The binder covers a mostly helical surface of a bacterial ribbon-helix-helix protein of the CopG family, where aromatic and aliphatic side chains lie among polar and charged ones. Every structure and binding effect described here is computed, not measured.

Target sequence: MKTGTSPKTLRIPKDTIADIERVAKEKKTTFSKEANRRLANKGGSDTNYPLFLAKTQTIINLCFEGVRTGSEEPIKKAQEEERKLWTKIMTSSK

Starting design, a 64-residue minibinder with three helices: SPEDQFKALRKAIEKVAKNGKEAIPELEKVVTEILKEMGASPEETAEVVREIKRHLEAKLKELS

Here is the predicted structure of the unmutated complex.
Amino acid sequence: MKTGTSPKTLRIPKDTIADIERVAKEKKTTFSKEANRRLANKGGSDTNYPLFLAKTQTIINLCFEGVRTGSEEPIKKAQEEERKLWTKIMTSSK
Amino acid sequence: SPEDQFKALRKAIEKVAKNGKEAIPELEKVVTEILKEMGASPEETAEVVREIKRHLEAKLKELS
Repeated sequence: MKTGTSPKTLRIPKDTIADIERVAKEKKTTFSKEANRRLANKGGSDTNYPLFLAKTQTIINLCFEGVRTGSEEPIKKAQEEERKLWTKIMTSSK
Repeated sequence: SPEDQFKALRKAIEKVAKNGKEAIPELEKVVTEILKEMGASPEETAEVVREIKRHLEAKLKELS
């Protein structure tokens, strides 16, 4: 039952349009395919990936600070954040 | 195990901080596997990997 499509007019934020175009180009697919994937994808916005990204960036900052300065303190904080991250992922995934 | 995966993530980040951009592909691989374990779609995974690379490249520029 793949013939049940009909056109609809939507107002989409310009930033979202640009992101869809960029991703479609990167994947060598079309705007329509990418847009429809997002409309049908129930799990995309509900994952913990924004938390994972933010925490990973924090760990990056700490690791770079430790390497640049030769200090152990940022590395110890990065290790603690790493532990917090996987602990939270484990409890959220269940 | 998740503990081992996140330990590998931190170690890969340290390698990028010490060795520079040549260590980024290893980090991308670790990040990709963690995201797949979290249930991220290929699209979400690519987006997150791209943002992490952007952040790493910015930090490397600060070092040089």

Each mutant is made from the best design so far, the incumbent, and compared with it. Replacements are always in the binder.

## Positions 17 and 59

Do Ala17→Val in helix 1 and Lys59→Arg in helix 3 strengthen, weaken or preserve binding? They weaken it, by this estimate. Val17 keeps alanine's contacts with target Phe64 and Val67 and adds Cys63, while Arg59 stays on target Phe64 and hydrogen-bonds to Asn61. However, binder Glu14 and Leu56 lose contacts, so the extra bulk may disturb the neighbouring fit.

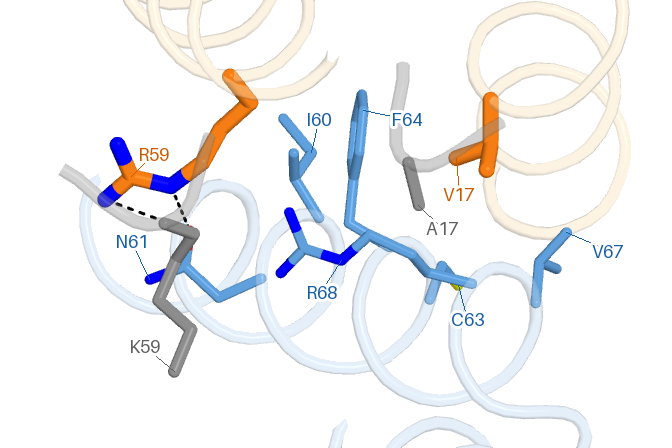
Ala17→Val and Lys59→Arg near target Asn61, Phe64 and Val67, with old side chains gray, new ones orange and target residues blue. Dashes in these pictures mark polar contacts in a single prediction; the text counts only contacts that most of the models share.

## Positions 44 and 52

Would you expect Glu44→Pro and Ile52→Val, both in helix 3, to help the binder engage? No, predicted engagement seems unaffected. Proline rests on target Tyr49 as glutamate does, and the shorter valine keeps target Thr56 while giving up Leu53. That contact appears dispensable here, but the incumbent stays.

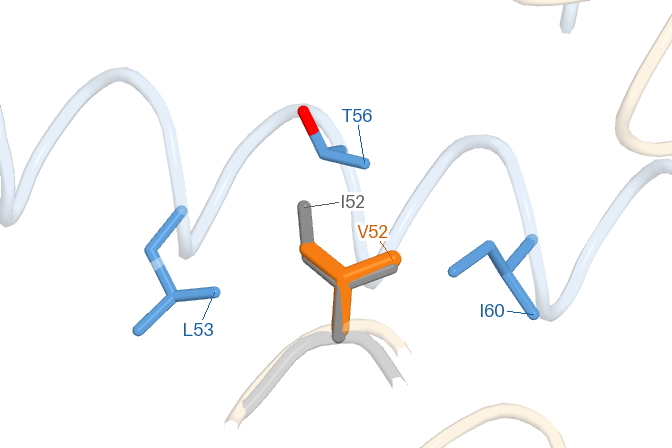
Ile52→Val beside target Leu53, Thr56 and Ile60.

## Positions 62 and 63

Is the mutant with Glu62→Lys and Leu63→Ala, at the end of helix 3, an improvement or a regression? Neither; it is predicted to perform on par and is not kept. Position 62 has no lasting target contact either way. Leu63 lies against target Phe64 and Arg68, whereas alanine only grazes Arg68, suggesting that this edge contributes little.

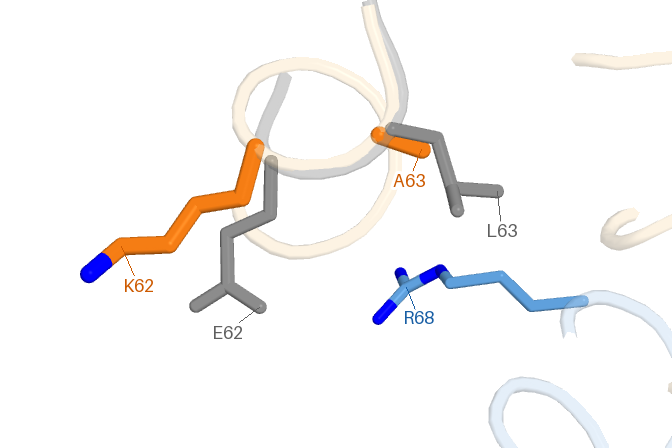
Leu63→Ala and Glu62→Lys with target Arg68.

## Positions 16 and 17

What is the net effect of Val16→Thr and Ala17→Lys in helix 1? A large predicted loss in binding. In the incumbent, Val16 just brushes target Phe64, and Ala17 sits against Phe64 and Val67. The mutant has no reliable pose, so its contacts are unknown. A long, charged lysine plausibly suits this greasy spot poorly.

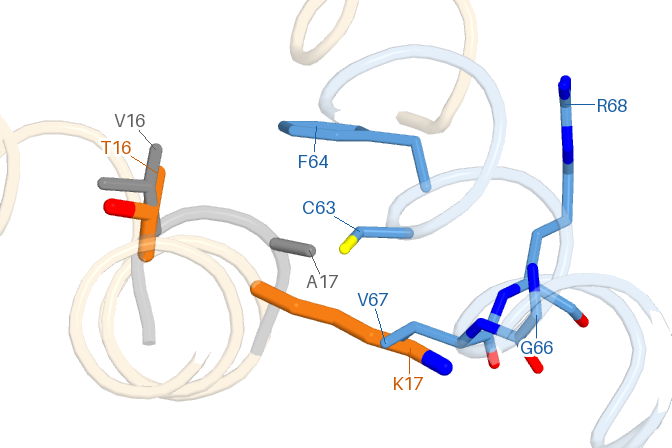
Ala17→Lys and Val16→Thr laid onto the earlier pose, near target Phe64 and Val67.

## Positions 3, 36 and 59

What is your best estimate for Glu3→Arg, Lys36→Arg and Lys59→Glu, one in each helix? Binding strengthens, by this estimate, and all three carry forward. Glu59 keeps lysine's contact with target Phe64, leaves Asn61 and forms a salt bridge with Arg68. Arg3 lies on target Trp86 as glutamate does. Position 36, previously out of contact, now sits near the like charge of target Arg22. The salt bridge is an attractive explanation, though this mutant cannot isolate it.

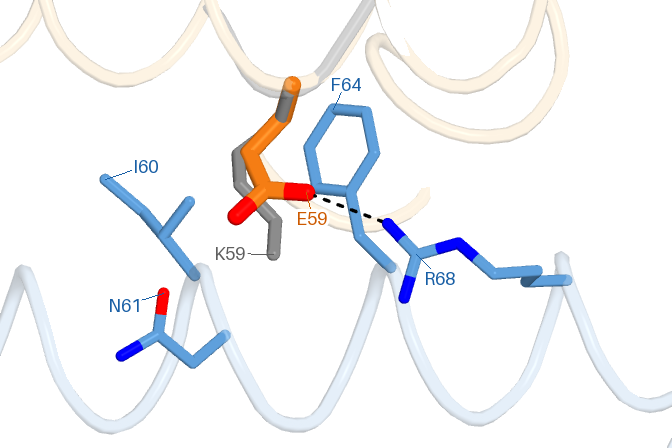
Lys59→Glu beside target Asn61, Phe64 and Arg68.

## Positions 17 and 59 again

Should Ala17→Glu and Glu59→Arg help engagement? No, they should hinder it severely, according to the prediction. No trustworthy pose emerges. Presumably glutamate brings a charge against target Phe64 and Val67, where alanine fits, while arginine turns the attraction to target Arg68 into repulsion. Either could be responsible.

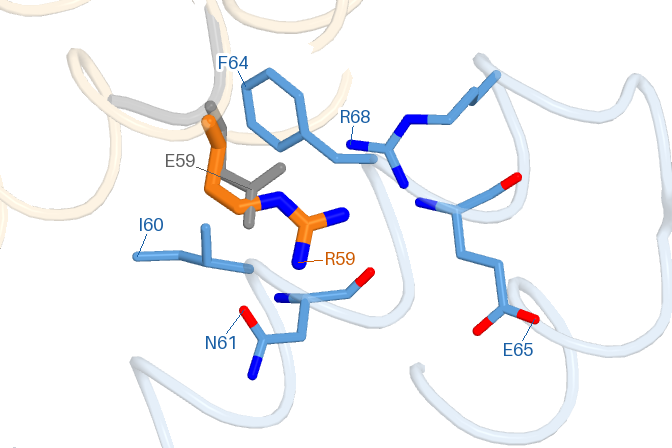
Glu59→Arg laid onto the earlier pose, near target Phe64, Glu65 and Arg68.

## Positions 55 and 59

Do His55→Trp and Glu59→Trp in helix 3 improve on the incumbent? They make a predicted regression. Both tryptophans hydrogen-bond to target Asn61, but position 55 loses histidine's contact with Gln57, and position 59 stays on Phe64 without the salt bridge to Arg68. Large rings seem a poor exchange along this partly polar stretch.

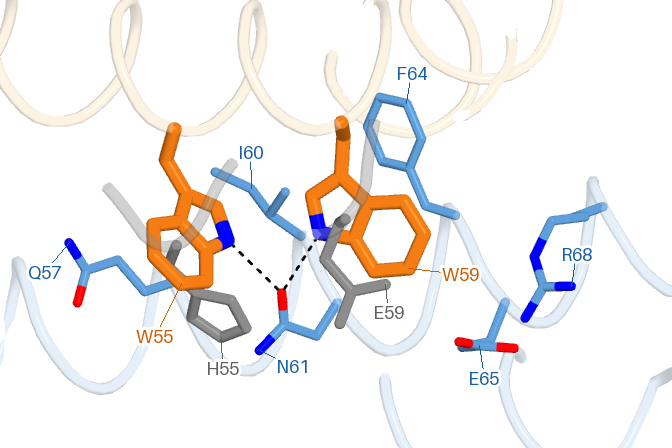
His55→Trp and Glu59→Trp near target Gln57, Asn61, Phe64 and Arg68.

## Positions 10 and 62

What is the net effect of Arg10→Asn in helix 1 with Glu62→Asp in helix 3? A net loss in computed binding. Arg10 stretches across target Ile59, Ala78 and Gln79 and forms a salt bridge with Glu82. The shorter asparagine only touches Glu82 and hydrogen-bonds to the backbone of Ala78. Since position 62 remains out of contact, reduced coverage at position 10 is the likelier cause.

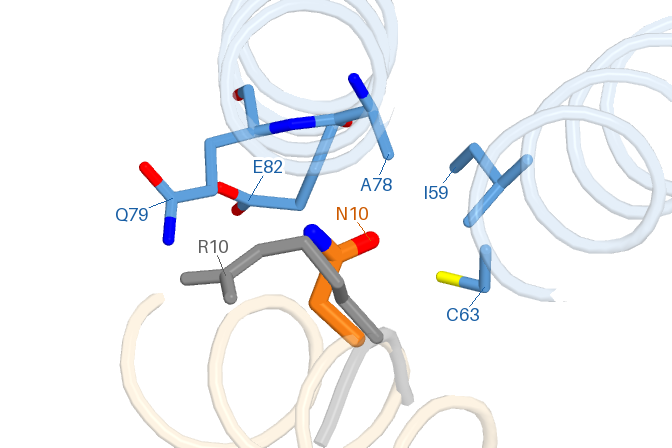
Arg10→Asn among target Ile59, Ala78, Gln79 and Glu82.

## Positions 38 and 56

Do Met38→Arg in helix 2 and Leu56→Val in helix 3 strengthen, weaken or preserve binding? They preserve it, by this estimate, and the incumbent stays. Met38 touches target Asn48, Tyr49, Phe52 and Ile89. Arginine keeps Ile89 and makes a backbone hydrogen bond to Tyr49, which may offset the lost packing. Valine reaches target Ile60 and Phe64 just as leucine does.

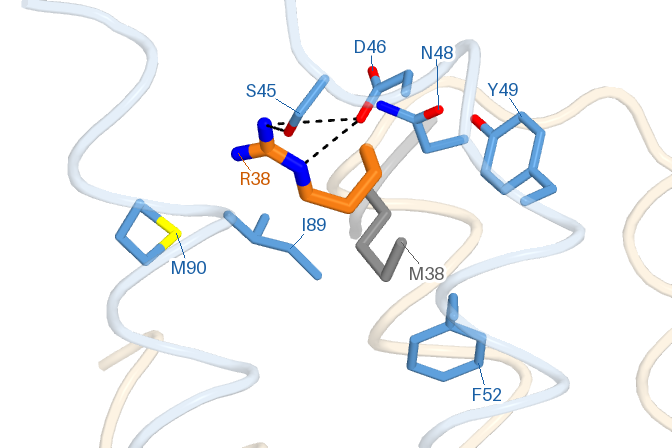
Met38→Arg near target Asn48, Tyr49, Phe52 and Ile89.

## Positions 6, 11 and 58

Would you expect Phe6→Met and Lys11→Glu in helix 1, with Ala58→Ser in helix 3, to help? No, they are expected to hinder engagement. Positions 11 and 58 make no steady target contact before or after. Methionine retains target Leu85, Trp86 and Ile89 but misses Phe52, suggesting that this hydrophobic cluster is better filled by a ring.

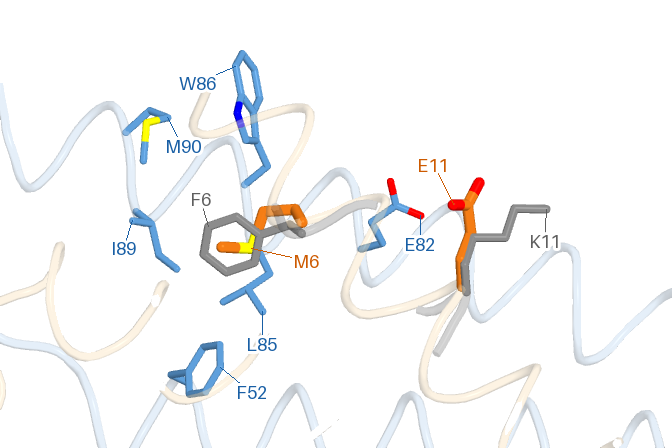
Phe6→Met and Lys11→Glu, with target Phe52, Leu85, Trp86 and Ile89.

## Positions 10 and 48

Is the mutant with Arg10→Phe in helix 1 and Val48→Ile in helix 3 an improvement or a regression? A predicted improvement, and both replacements carry forward. Phe10 keeps target Ala78, Gln79 and Glu82 and trades Ile59 for Cys63 and Ile75. Arginine's salt bridge goes, but binder Arg3 now pairs with Glu82. Ile48 touches the same target residues as valine: Tyr49, Phe52 and Leu53. Position 10 therefore seems to need a large packing surface more than a charge, though isoleucine may also contribute.

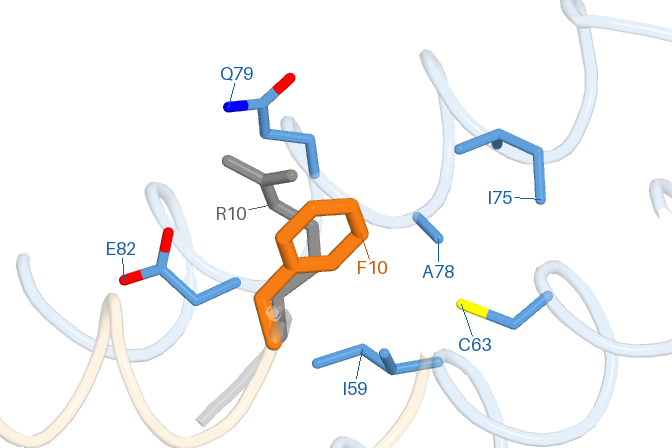
Arg10→Phe among target Cys63, Ile75, Ala78, Gln79 and Glu82.

## Positions 7 and 17

What do Lys7→Glu and Ala17→Leu in helix 1 do to binding overall? They bring a large predicted loss. Lys7 skims target Glu82, while glutamate makes no lasting contact. Leu17 adds target Val67 to alanine's Cys63 and Phe64. Some contacts appear elsewhere, but binder Arg3 loses its salt bridge and binder Ile13 leaves target Ile59. Leucine may crowd the interface, or the new negative charge may be unwelcome near Glu82.

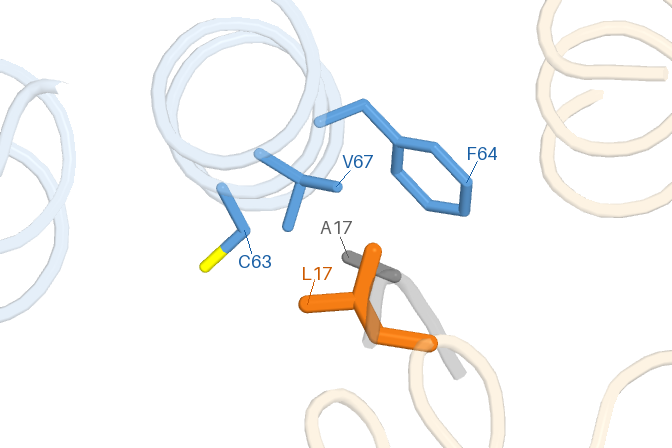
Ala17→Leu against target Cys63, Phe64 and Val67.

## Positions 2 and 37

What is your best estimate for Pro2→Met in helix 1 and Glu37→Gly in helix 2? Binding strengthens, by this estimate, and this mutant becomes the incumbent. Proline rests on target Trp86, whereas the longer, flexible methionine reaches Met90, a fitting nonpolar partner. Position 37 is out of contact in both designs. The salt bridge from binder Glu59 to target Arg68, absent from the previous incumbent's model, also returns. The credit cannot be divided between the replacements.

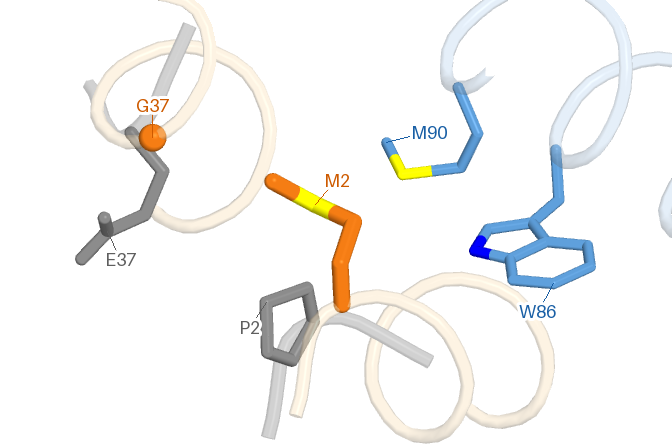
Pro2→Met and Glu37→Gly, with target Trp86 and Met90.

## Positions 6, 55 and 64

Should Phe6→Leu in helix 1, His55→Gln in helix 3 and Ser64→Gln at the binder's tail help engagement? No, they are predicted to hinder it greatly. Leu6 keeps target Leu85, Trp86 and Ile89 but loses Phe52 and Glu82. Gln55 stays on target Gln57 and Ile60, swapping histidine's hydrogen bond to Asn61 for one to the Gln57 backbone. Position 64 remains out of contact. As with methionine, removing the ring at position 6 is a plausible cause.

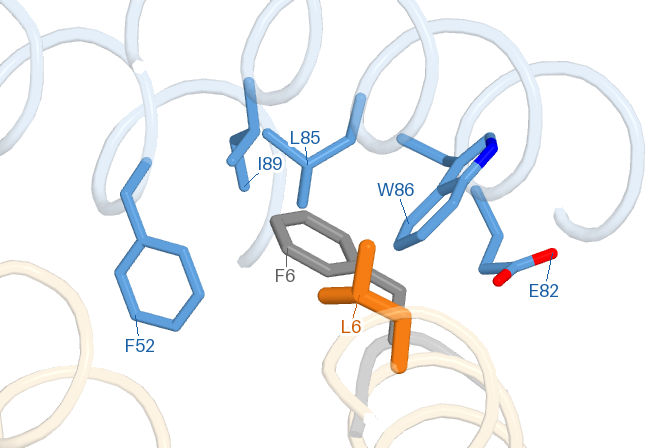
Phe6→Leu near target Phe52, Glu82, Leu85, Trp86 and Ile89.

## Positions 6, 10 and 34

Are Phe6→Leu and Phe10→Val in helix 1, with Ile34→Leu in helix 2, an improvement or a regression? A large predicted regression. Leu6 loses target Phe52 and Ile89. Val10 touches target Ile59 and Glu82, abandoning Cys63, Ile75, Ala78 and Gln79. Leu34 meets target Phe52 as isoleucine does. The smaller side chains probably underfill the sites that the two rings occupy.

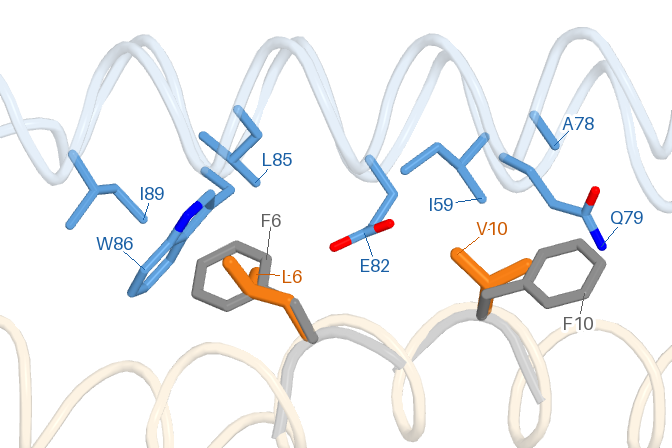
Phe10→Val and Phe6→Leu near target Ile59, Ala78, Glu82, Leu85 and Trp86.

## Positions 40 and 60

What is the net effect of Ala40→Lys, in the loop after helix 2, and Leu60→Asn in helix 3? A large loss in computed binding. Lys40 still touches target Tyr49 and gains a hydrogen bond to the backbone of Ser45, but the backbone hydrogen bonds from binder positions 38, 39 and 40 to Tyr49 all disappear. Asn60 stays on target Phe64, offering a polar amide in place of leucine's hydrocarbon. Both changes could be costly.

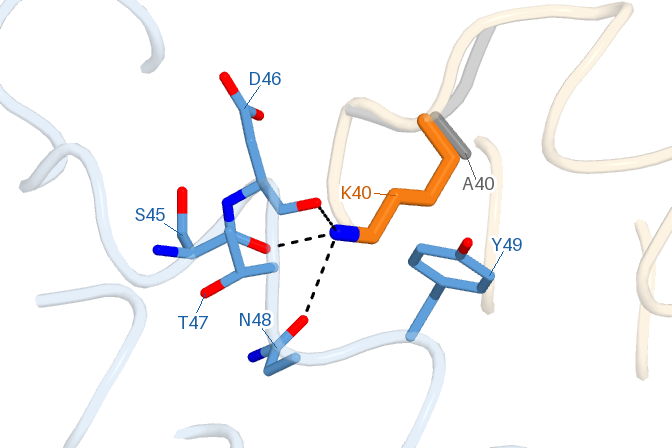
Ala40→Lys near target Ser45, Asn48 and Tyr49.

## What this target wants

The best design carries Pro2→Met, Glu3→Arg, Arg10→Phe, Lys36→Arg, Glu37→Gly, Val48→Ile and Lys59→Glu. It is predicted to bind far better than the starting design, with a confidently modelled interface.

Final sequence: SMRDQFKALFKAIEKVAKNGKEAIPELEKVVTEILRGMGASPEETAEIVREIKRHLEAELKELS

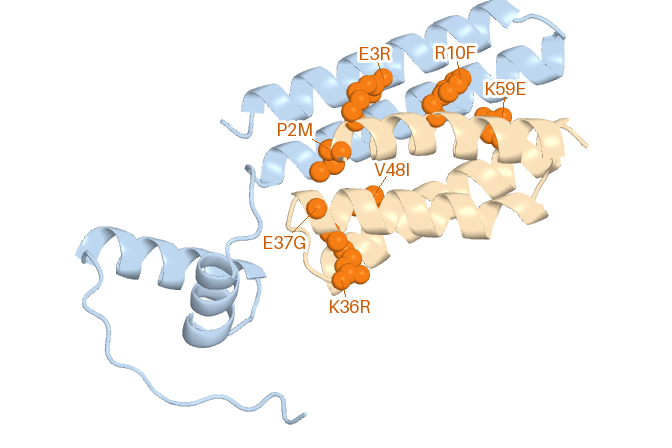
The final complex, with the target pale blue, the binder pale orange and side chains that differ from the start as orange spheres.

The predictions favor a hydrophobic centre built on two binder rings: Phe6 among target Phe52, Leu85, Trp86 and Ile89, and Phe10 against target Cys63, Ile75 and Ala78. Nonpolar binder residues 9, 31, 34, 35 and 48 surround target Phe52, Leu56 and Leu60 cover target Phe64, and Met2 reaches target Met90.

Around this centre they favor matched polar partners: binder Arg3 with target Glu82, Glu59 with target Arg68, His55 with target Asn61, and the backbone of residues 38 to 40 with target Tyr49. Binder positions 38, 44, 52, 56 and 63 tolerate the changes tried.

Because replacements come in groups, the warnings are inferences. The predictions argue against smaller or non-aromatic side chains in place of Phe6 and Phe10, anything larger than alanine at 17, positive or bulky residues at 59, and lysine at 40 combined with a polar residue at 60.